The binder covers a largely helical surface of mouse FYVE, RhoGEF and PH domain-containing protein 5 (Fgd5), where exposed hydrophobic side chains lie among charged and polar ones. It is a nanobody (VHH), numbered here sequentially along the chain, as is the target. All structures and binding outcomes come from computational prediction, not measurement.

Target sequence: RALVIAQELLSSEKAYVQMLQHLSLDFHGAVLRALENVEQEGREPLAQEELRQGLRELPAICDLHQGILESLEQRLGDCGEGQPQVADIFLAREQEFEHHAAHILQFDRYLGLLAESCLLSPRLATTVREFEQSSQGGGQSMKHRMLRVVQRLFQYQVLLTDYLNNLCPDSAEYDNTQSALTLISKVTDRANES

Starting binder: QLQLVETGGGLVKPGGSLRLSCVVSGFTFSRYWMAWVRQAPGKELEWVSSISSGGSYTYYEDSVKGRFTISTDNAKNTLYLQMSSLKPEDTAVYYCAKESIWDRTLDEYFDHWGQGTQVTVSS

Predicted complex (target, then binder):
């Protein structure tokens, strides 16, 4: 039963990385190129450098999750007899998770800066509108799309809780999974500080 | 098997209030993010609000922030949207939706929907 939940963690991580790659490569790159055009006109609101910095942190989040995915693939490909050990994958990345919590905490600010920059750049406004429309769901604003980063942390809590409930309580993997849940909960709480 | 049933819509004057309810069955309510989504006549679906699994965090589209409050009652498996300071532009069919983060495409953000409840804000 624990192996089935570990496989779900792997498969959902694959889907999440694909979503992050689309967001990071297609949208983020287009926005950064549009901001370069505003800068070339010699008009730069103070907020555009901050927005640029925030957008550059999206590739770091993608890299974190790509690393998690690769480790999950190796561990579950090597597992063989249904004895999964995956909790340390999260524990090894504690600093990376804590760094990314700061980015998530600033998410509303970055979206506000993006909206302000769209007022100054018709090209940027068109880029954002086209990306929002290309996603098929007309109710999926850029704010809602960016919340998927936060949603994944909550999904880890659900999956790791289910995983923990199917481990032997006196096993090392049980203890490691408890520690991983504590880490993820701390990151999630920090990302939602007001 | 999965059912989401919205109620509480109606006709209300500008500045008025309504409370929408969505009763959920067929899945563990507290394990998933839930959302309210609306569709005005002739318009695309618009995300209104989301609540995290467990109910601890809430998120709002900017146009409703400060006027709408999303909440849950896990004992009743019910999602709520308290709407106040209603405006004519809030006129729409409101849907309760279960969010999915595991879809393989970017256009499958919500995997289950209710049938909707009509909210009309008019003099």
């Amino acid at each position: 039963r624990a192996l089935v939940i570990a496989q779900e963690l792997l498969s959902s991580e694959k889907a999440y990385v694909q979503m992050l790659q689309h967001l990071s490569l297609d949208f983020h790159g287009a926005v950064l190129r549009a901001l370069e055009n505003v800068e070339q006109e010699g008009r730069e609101p103070l907020a555009q450098e901050e927005l640029r910095q925030g957008l550059r942190e999206l590739p770091a989040i993608c890299d974190l999750h790509q690393g998690i995915l690769e480790s999950l693939e190796q561990r579950l490909g090597d597992c063989g007899e249904g004895q999964p050990q995956v909790a340390d994958i999260f524990l090894a990345r504690e600093q990376e998770f804590e760094h990314h919590a700061a980015h998530i905490l600033q998410f509303d600010r970055y979206l506000g800066l993006l909206a302000e920059s769209c007022l100054l750049s018709p090209r940027l406004a068109t880029t954002v509108r086209e990306f929002e429309q290309s996603s098929q769901g007309g109710g999926q604003s850029m704010k809602h799309r960016m919340l998927r980063v936060v949603q994944r942390l909550f999904q880890y809590q659900v999956l790791l809780t289910d995983y923990l409930n199917n481990l032997c309580p006196d096993s090392a993997e049980y203890d490691n999974t408890q520690s991983a849940l504590t880490l993820i909960s701390k990151v999630t709480d920090r990302a939602n500080e007001s | 098997q999965l059912q989401l049933v919205e109620t509480g819509g109606g006709l209300v004057k500008p500045g008025g209030s309504l409370r929408l309810s969505c009763v959920v069955s067929g899945f563990t309510f507290s394990r998933y993010w839930m959302a309210w989504v609306r569709q005005a006549p002739g318009k695309e679906l618009e995300w209104v609000s989301s609540i995290s699994s467990g109910g601890s965090y809430t998120y709002y589209e900017d146009s409703v922030k400060g006027r709408f409050t999303i909440s849950t009652d896990n004992a009743k498996n019910t999602l709520y949207l308290q709407m106040s300071s209603l405006k004519p532009e809030d006129t729409a069919v409101y849907y309760c939706a279960k969010e999915s983060i595991w879809d393989r495409t970017l256009d499958e953000y919500f995997d289950h929907w209710g049938q909707g409840t009509q909210v009309t804000v008019s003099s």

Initially, binder Trp33 in CDR1 and Tyr57 in CDR2 rest against target Phe154, while framework Asp62 pairs with target Lys143. In CDR3, Ile101 meets target Gln155 and Asp103 forms a salt bridge with target Arg148.

Candidate 1 changes binder Ile101 to Leu and Phe110 to Gln, and ranks far worse than the start, which remains the incumbent. The original residues lie against target Gln155 and His144, respectively. The variant cannot be placed reliably, so its contacts offer no explanation.

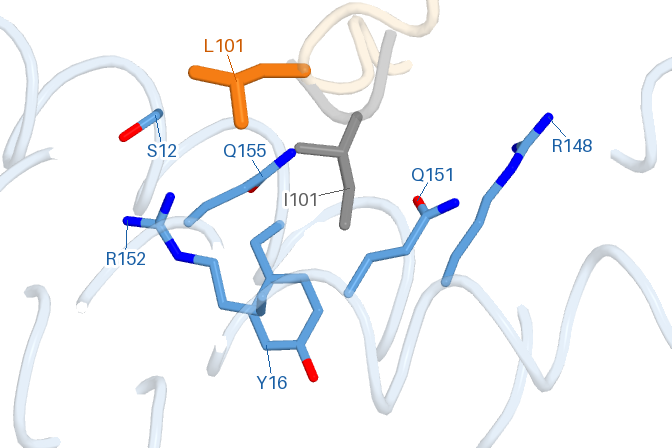
Ile101 to Leu, with the old side chain gray, the new one orange, and target residues including Gln151 and Gln155 blue. Each close-up shows one of several predicted models, with close polar atoms joined by dashes; the text goes by what most predictions agree on, which may be fewer bonds.

Candidate 2 changes Trp102 to Tyr and Tyr109 to Trp, and predicted affinity increases. Position 102 trades target Ser12 and Leu159 for Glu8, while the larger ring at 109 keeps target Gln140 and Arg148 and adds His144 and Arg145. Either could be responsible, and both are carried forward.

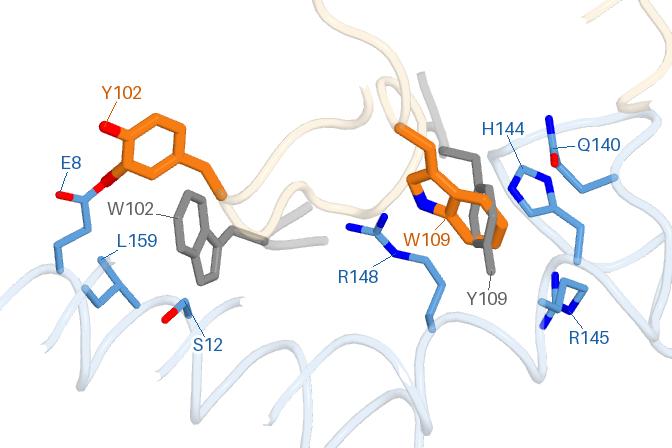
Tyr109 to Trp and Trp102 to Tyr, with target Glu8, His144 and Arg148.

Candidate 3 combines Lys98 to Arg, Ser100 to Gly and Trp109 to Tyr, and is predicted to be neutral. Gly100 hydrogen-bonds through its backbone to target Gln155, and Tyr109 bonds to target Gln151 but leaves Gln140 and Arg145. Gains and losses may cancel, and the incumbent stays.

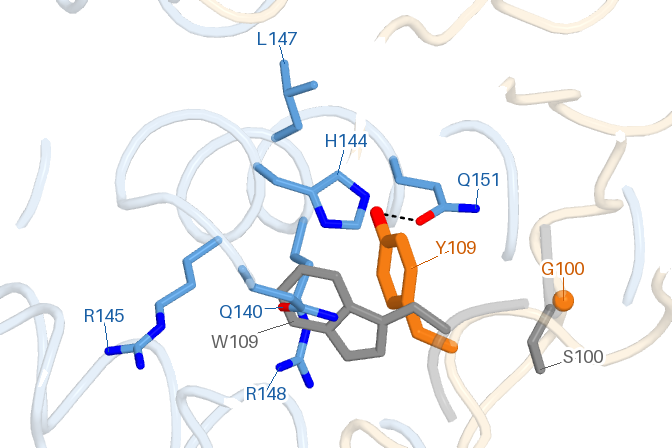
Trp109 to Tyr and Ser100 to Gly, with target His144, Arg148 and Gln151.

Candidate 4, with Lys98 to Arg, Ile101 to Phe and Trp109 to Tyr, ranks better and becomes the incumbent. Where Ile101 touched target Val158, Phe101 covers Gln155, Val158 and Leu159 and makes a backbone hydrogen bond to Gln155. Fuller coverage of this largely hydrophobic patch is a plausible cause, though not isolated. Position 109 keeps its partners, and 98 has no lasting target contact.

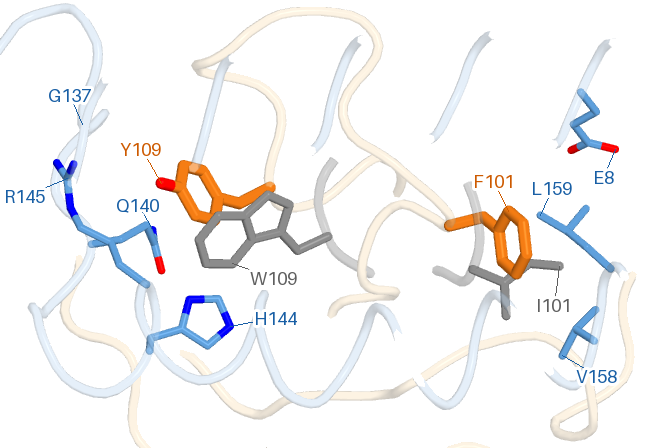
Trp109 to Tyr and Ile101 to Phe, with target His144, Val158 and Leu159.

In candidate 5, Ser100 to Thr and Phe101 to Ile are predicted to weaken binding and are dropped. Ile101 keeps the backbone bond to target Gln155 but loses the ring's packing, which may explain the decline. Position 100 only grazes the target either way.

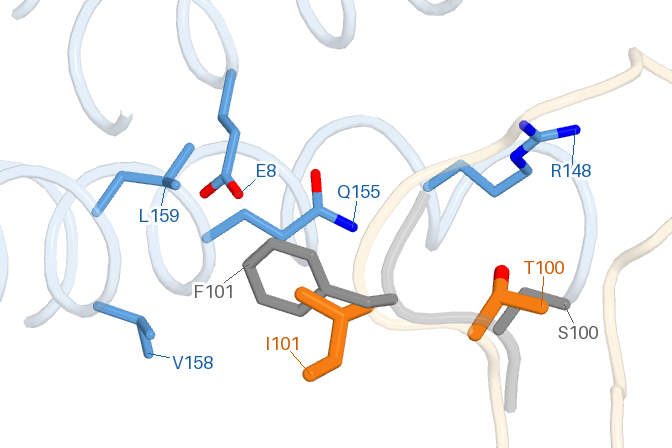
Phe101 to Ile and Ser100 to Thr, with target Arg148, Gln155 and Val158.

Candidate 6 changes Trp33 to Phe, Phe101 to Ile and Leu106 to Phe, and is far inferior by the score. Phe33 still meets target Gln151 and Phe154, Ile101 loses target Val158 and Leu159, and Phe106 keeps target Met19 while exchanging Gln136 for Arg148. Binder Tyr59 also loses its hydrogen bond to target Asn192. No single change can be blamed, and none is kept.

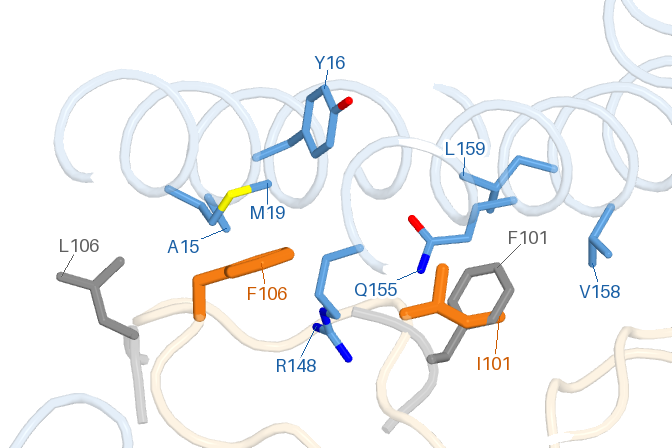
Phe101 to Ile and Leu106 to Phe, with target Met19, Arg148 and Leu159.

With Ser56 to Thr and Phe101 to Ile in candidate 7, predicted affinity decreases. Neither residue at 56 engages the target consistently. Ile101 retains its backbone bond but lies against only Val158 of the target patch, again suggesting a cost to reduced coverage.

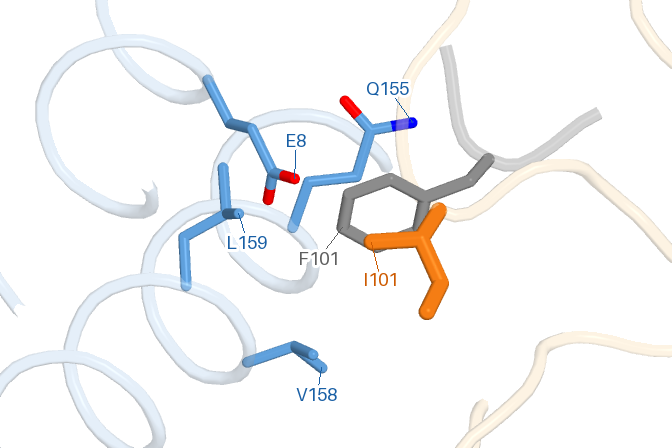
Phe101 to Ile, with target Gln155, Val158 and Leu159.

Candidate 8 changes only Phe101 to Leu and ranks worse, so Phe101 stays. The backbone bond to target Gln155 survives, but packing against Gln155, Val158 and Leu159 disappears. Hydrophobic character alone appears insufficient without a fit to the patch.

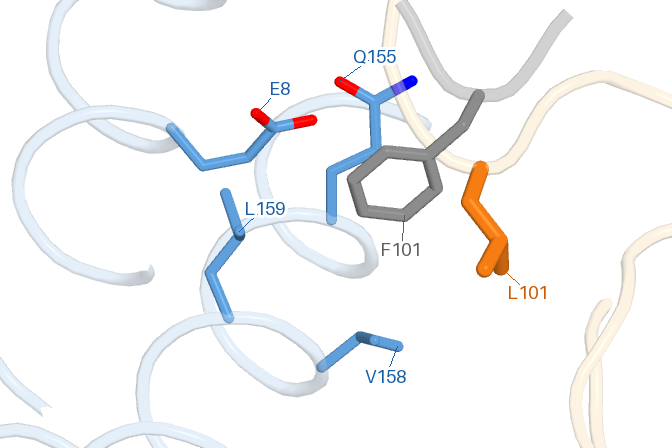
Phe101 to Leu, with target Glu8, Gln155, Val158 and Leu159.

Candidate 9 carries Gly54 to Ser, Tyr57 to His, Phe101 to Val and Leu106 to Glu, and is predicted to strengthen binding slightly. Ser54 gains a hydrogen bond to target Asn192, while His57 gives up target Phe154, Asp189 and Asn192 for a bond to the Ala191 backbone. Val101 reaches the same patch as phenylalanine, suggesting that fit matters more than size. Glu106 lies along target Gln18, Met19 and His22 and hydrogen-bonds to His22, which a leucine side chain cannot do. All four changes enter the incumbent.

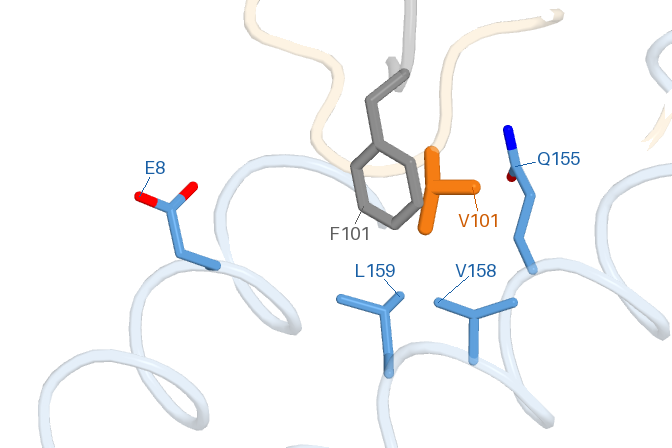
Phe101 to Val, with target Gln155, Val158 and Leu159.

Candidate 10, comprising Ser54 to Gly, Val101 to Ile and Glu106 to Leu, is predicted to be deleterious and is discarded. The hydrogen bonds to target Asn192 and His22 vanish, and Ile101 misses target Leu159. Any of these losses could contribute.

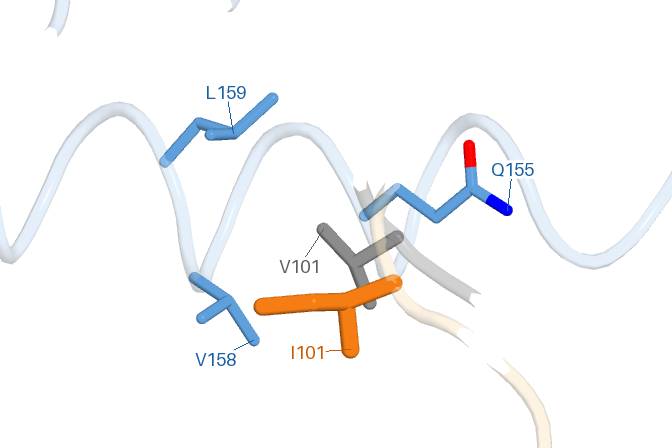
Val101 to Ile, with target Gln155, Val158 and Leu159.

Asp103 to Met, candidate 11, leaves predicted affinity about the same and is not adopted. The salt bridge to target Arg148 is lost, but methionine spreads across target Ser12, Ala15 and Tyr16, with a backbone bond to Ser12. These contacts apparently offset the missing charge pair.

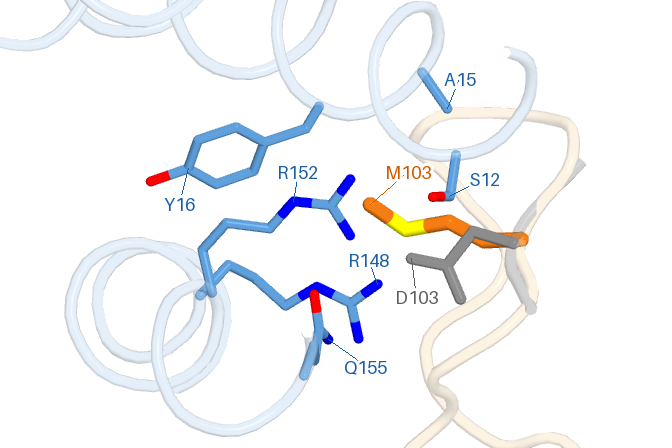
Asp103 to Met, with target Ser12, Ala15, Tyr16 and Arg148.

Candidate 12 changes His57 to Tyr, Val101 to Ile and Glu106 to Leu, and ranks far worse than the incumbent. Tyr57 returns to target Phe154 and Asn192 without the Ala191 bond, Ile101 again misses target Leu159, and Leu106 keeps only target Met19. The overlap with candidate 10 suggests a role for 101 or 106 without separating them.

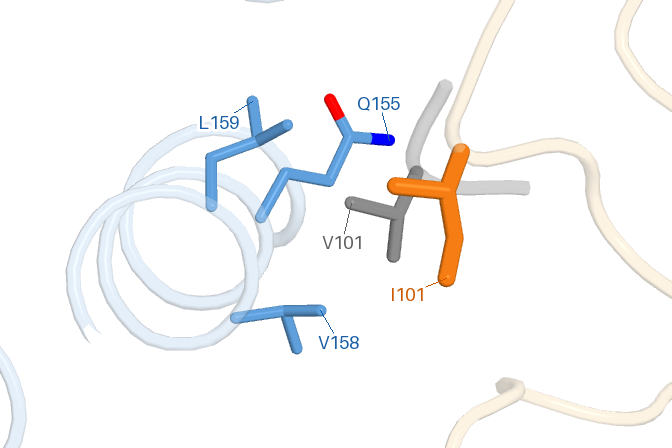
Val101 to Ile, shown beside target Gln155, Val158 and Leu159.

Candidate 13, Thr105 to Trp, is inferior by the score and is set aside. Threonine only brushes target Ala15, whereas tryptophan rests on Met19 and His22. However, binder Val101 loses its packing against target Gln155 and Val158, so the bulky ring may gain its contacts by displacing the loop.

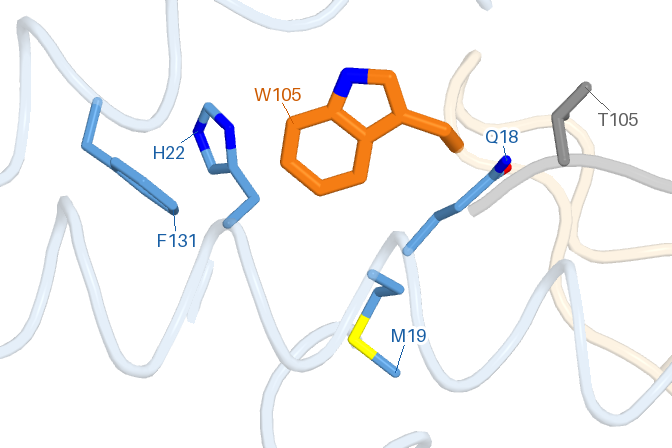
Thr105 to Trp, with the old binder overlaid on the new pose, near target Met19 and His22.

Candidate 14 combines Asp103 to Met, Asp107 to Tyr and Glu108 to Asp, and is predicted to be beneficial, becoming the incumbent. Met103 again trades the salt bridge for target Ser12, Ala15 and Tyr16. Binder position 107 remains marginal, now near target His22 and Ser135, and binder Asp108 loses a backbone bond to target Arg148. Since Met103 alone was neutral, the gain seems to need at least one companion change, though the contacts do not show why.

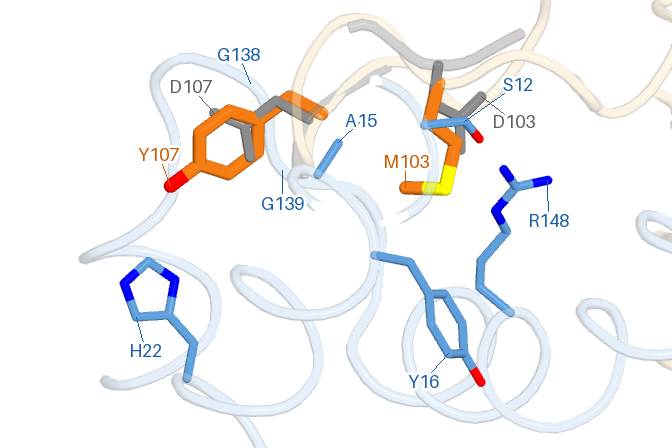
Asp103 to Met and Asp107 to Tyr, with target Ser12, Tyr16 and His22.

Candidate 15, with His57 to Gln and Thr105 to Leu, ranks about level with the incumbent, which stays. Gln57 bonds to the target Ala191 backbone and meets Asn192, where histidine now makes only glancing contact. Position 105 still just skims target Ala15. The added contacts bring no evident advantage.

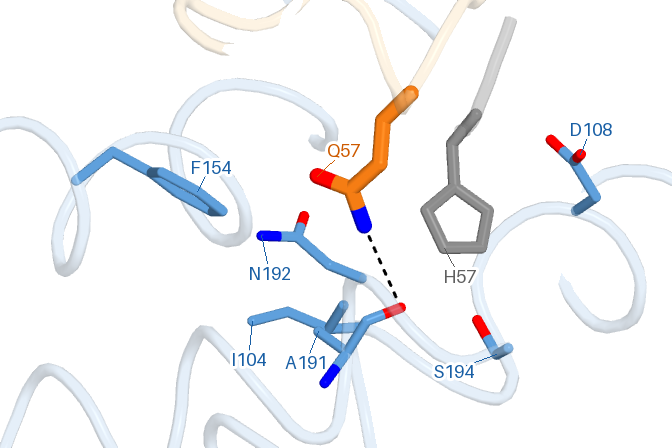
His57 to Gln, with target Phe154, Ala191 and Asn192.

Ser100 to Tyr, candidate 16, is predicted to weaken binding, so serine is retained. Ser100 hydrogen-bonds to target Arg148 through its side chain and to Arg148 and Gln155 through its backbone. Tyr100 holds no stable contact, perhaps because its ring cannot fit there.

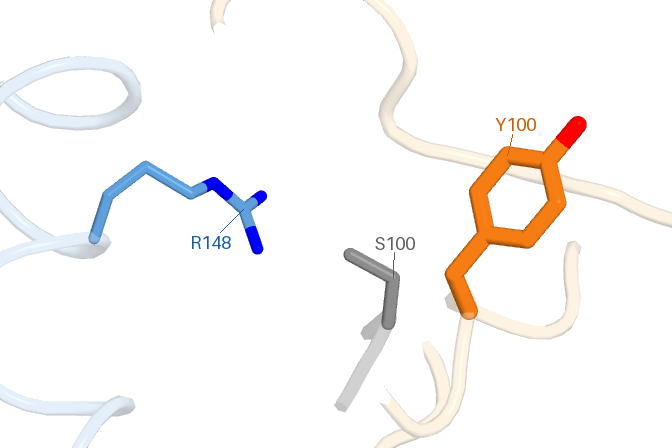
Ser100 to Tyr, with target Arg148.

Candidate 17 changes binder Ser53 to Pro, Ser54 to Gly and Asp108 to Glu, and is comparable by the score, leaving the incumbent in place. Pro53 settles against target Phe154, and position 108 stays at the fringe of target Arg148. Gly54 loses the bond to target Asn192, but binder Ser56 forms one, possibly compensating.

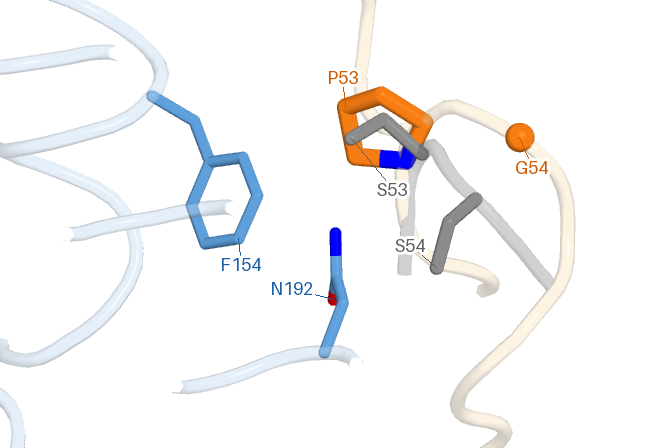
Ser53 to Pro and Ser54 to Gly, with target Phe154 and Asn192.

The best design is candidate 14, which ranks far better than the start and has a confidently predicted interface. It differs from the start by Ser54, His57, Arg98, Val101, Tyr102, Met103, Glu106, Tyr107 and Asp108.

Final binder: QLQLVETGGGLVKPGGSLRLSCVVSGFTFSRYWMAWVRQAPGKELEWVSSISSSGSHTYYEDSVKGRFTISTDNAKNTLYLQMSSLKPEDTAVYYCARESVYMRTEYDYFDHWGQGTQVTVSS

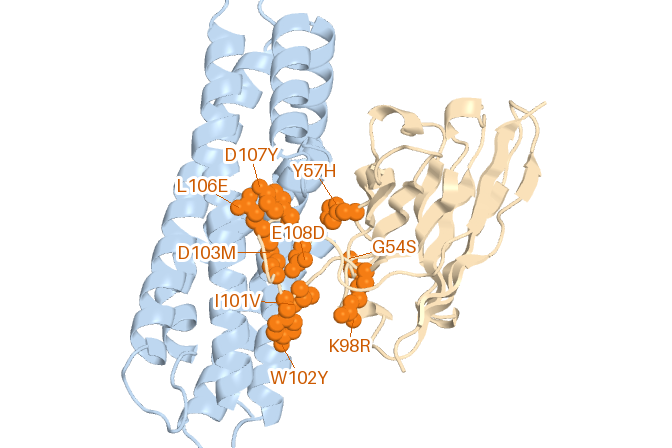
The final complex, with the target pale blue, the binder pale orange and side chains that differ from the start as orange spheres.

The predictions favor a hydrophobic residue at binder position 101 that spans target Gln155, Val158 and Leu159, as Phe and Val do in their respective backgrounds. They favor a small residue at 100, beside target Arg148, and accept either a salt-bridging Asp or a nonpolar Met at 103. Hydrogen bonds from Glu106 to target His22 and from CDR2 to target Asn192 accompany the best designs, although neither is tested alone. Aromatic binder residues carry much of the remaining interface: Trp33 on target Phe154, Tyr102 on target Glu8 and Leu159, and Trp47, Tyr109 and Phe110 around target His144.

The predictions disfavor Tyr at 100, Trp at 105 and Leu in place of Phe at 101. Combinations that restore Ile101 or replace Trp33 or Phe110 also rank worse, though the share of each change is unresolved.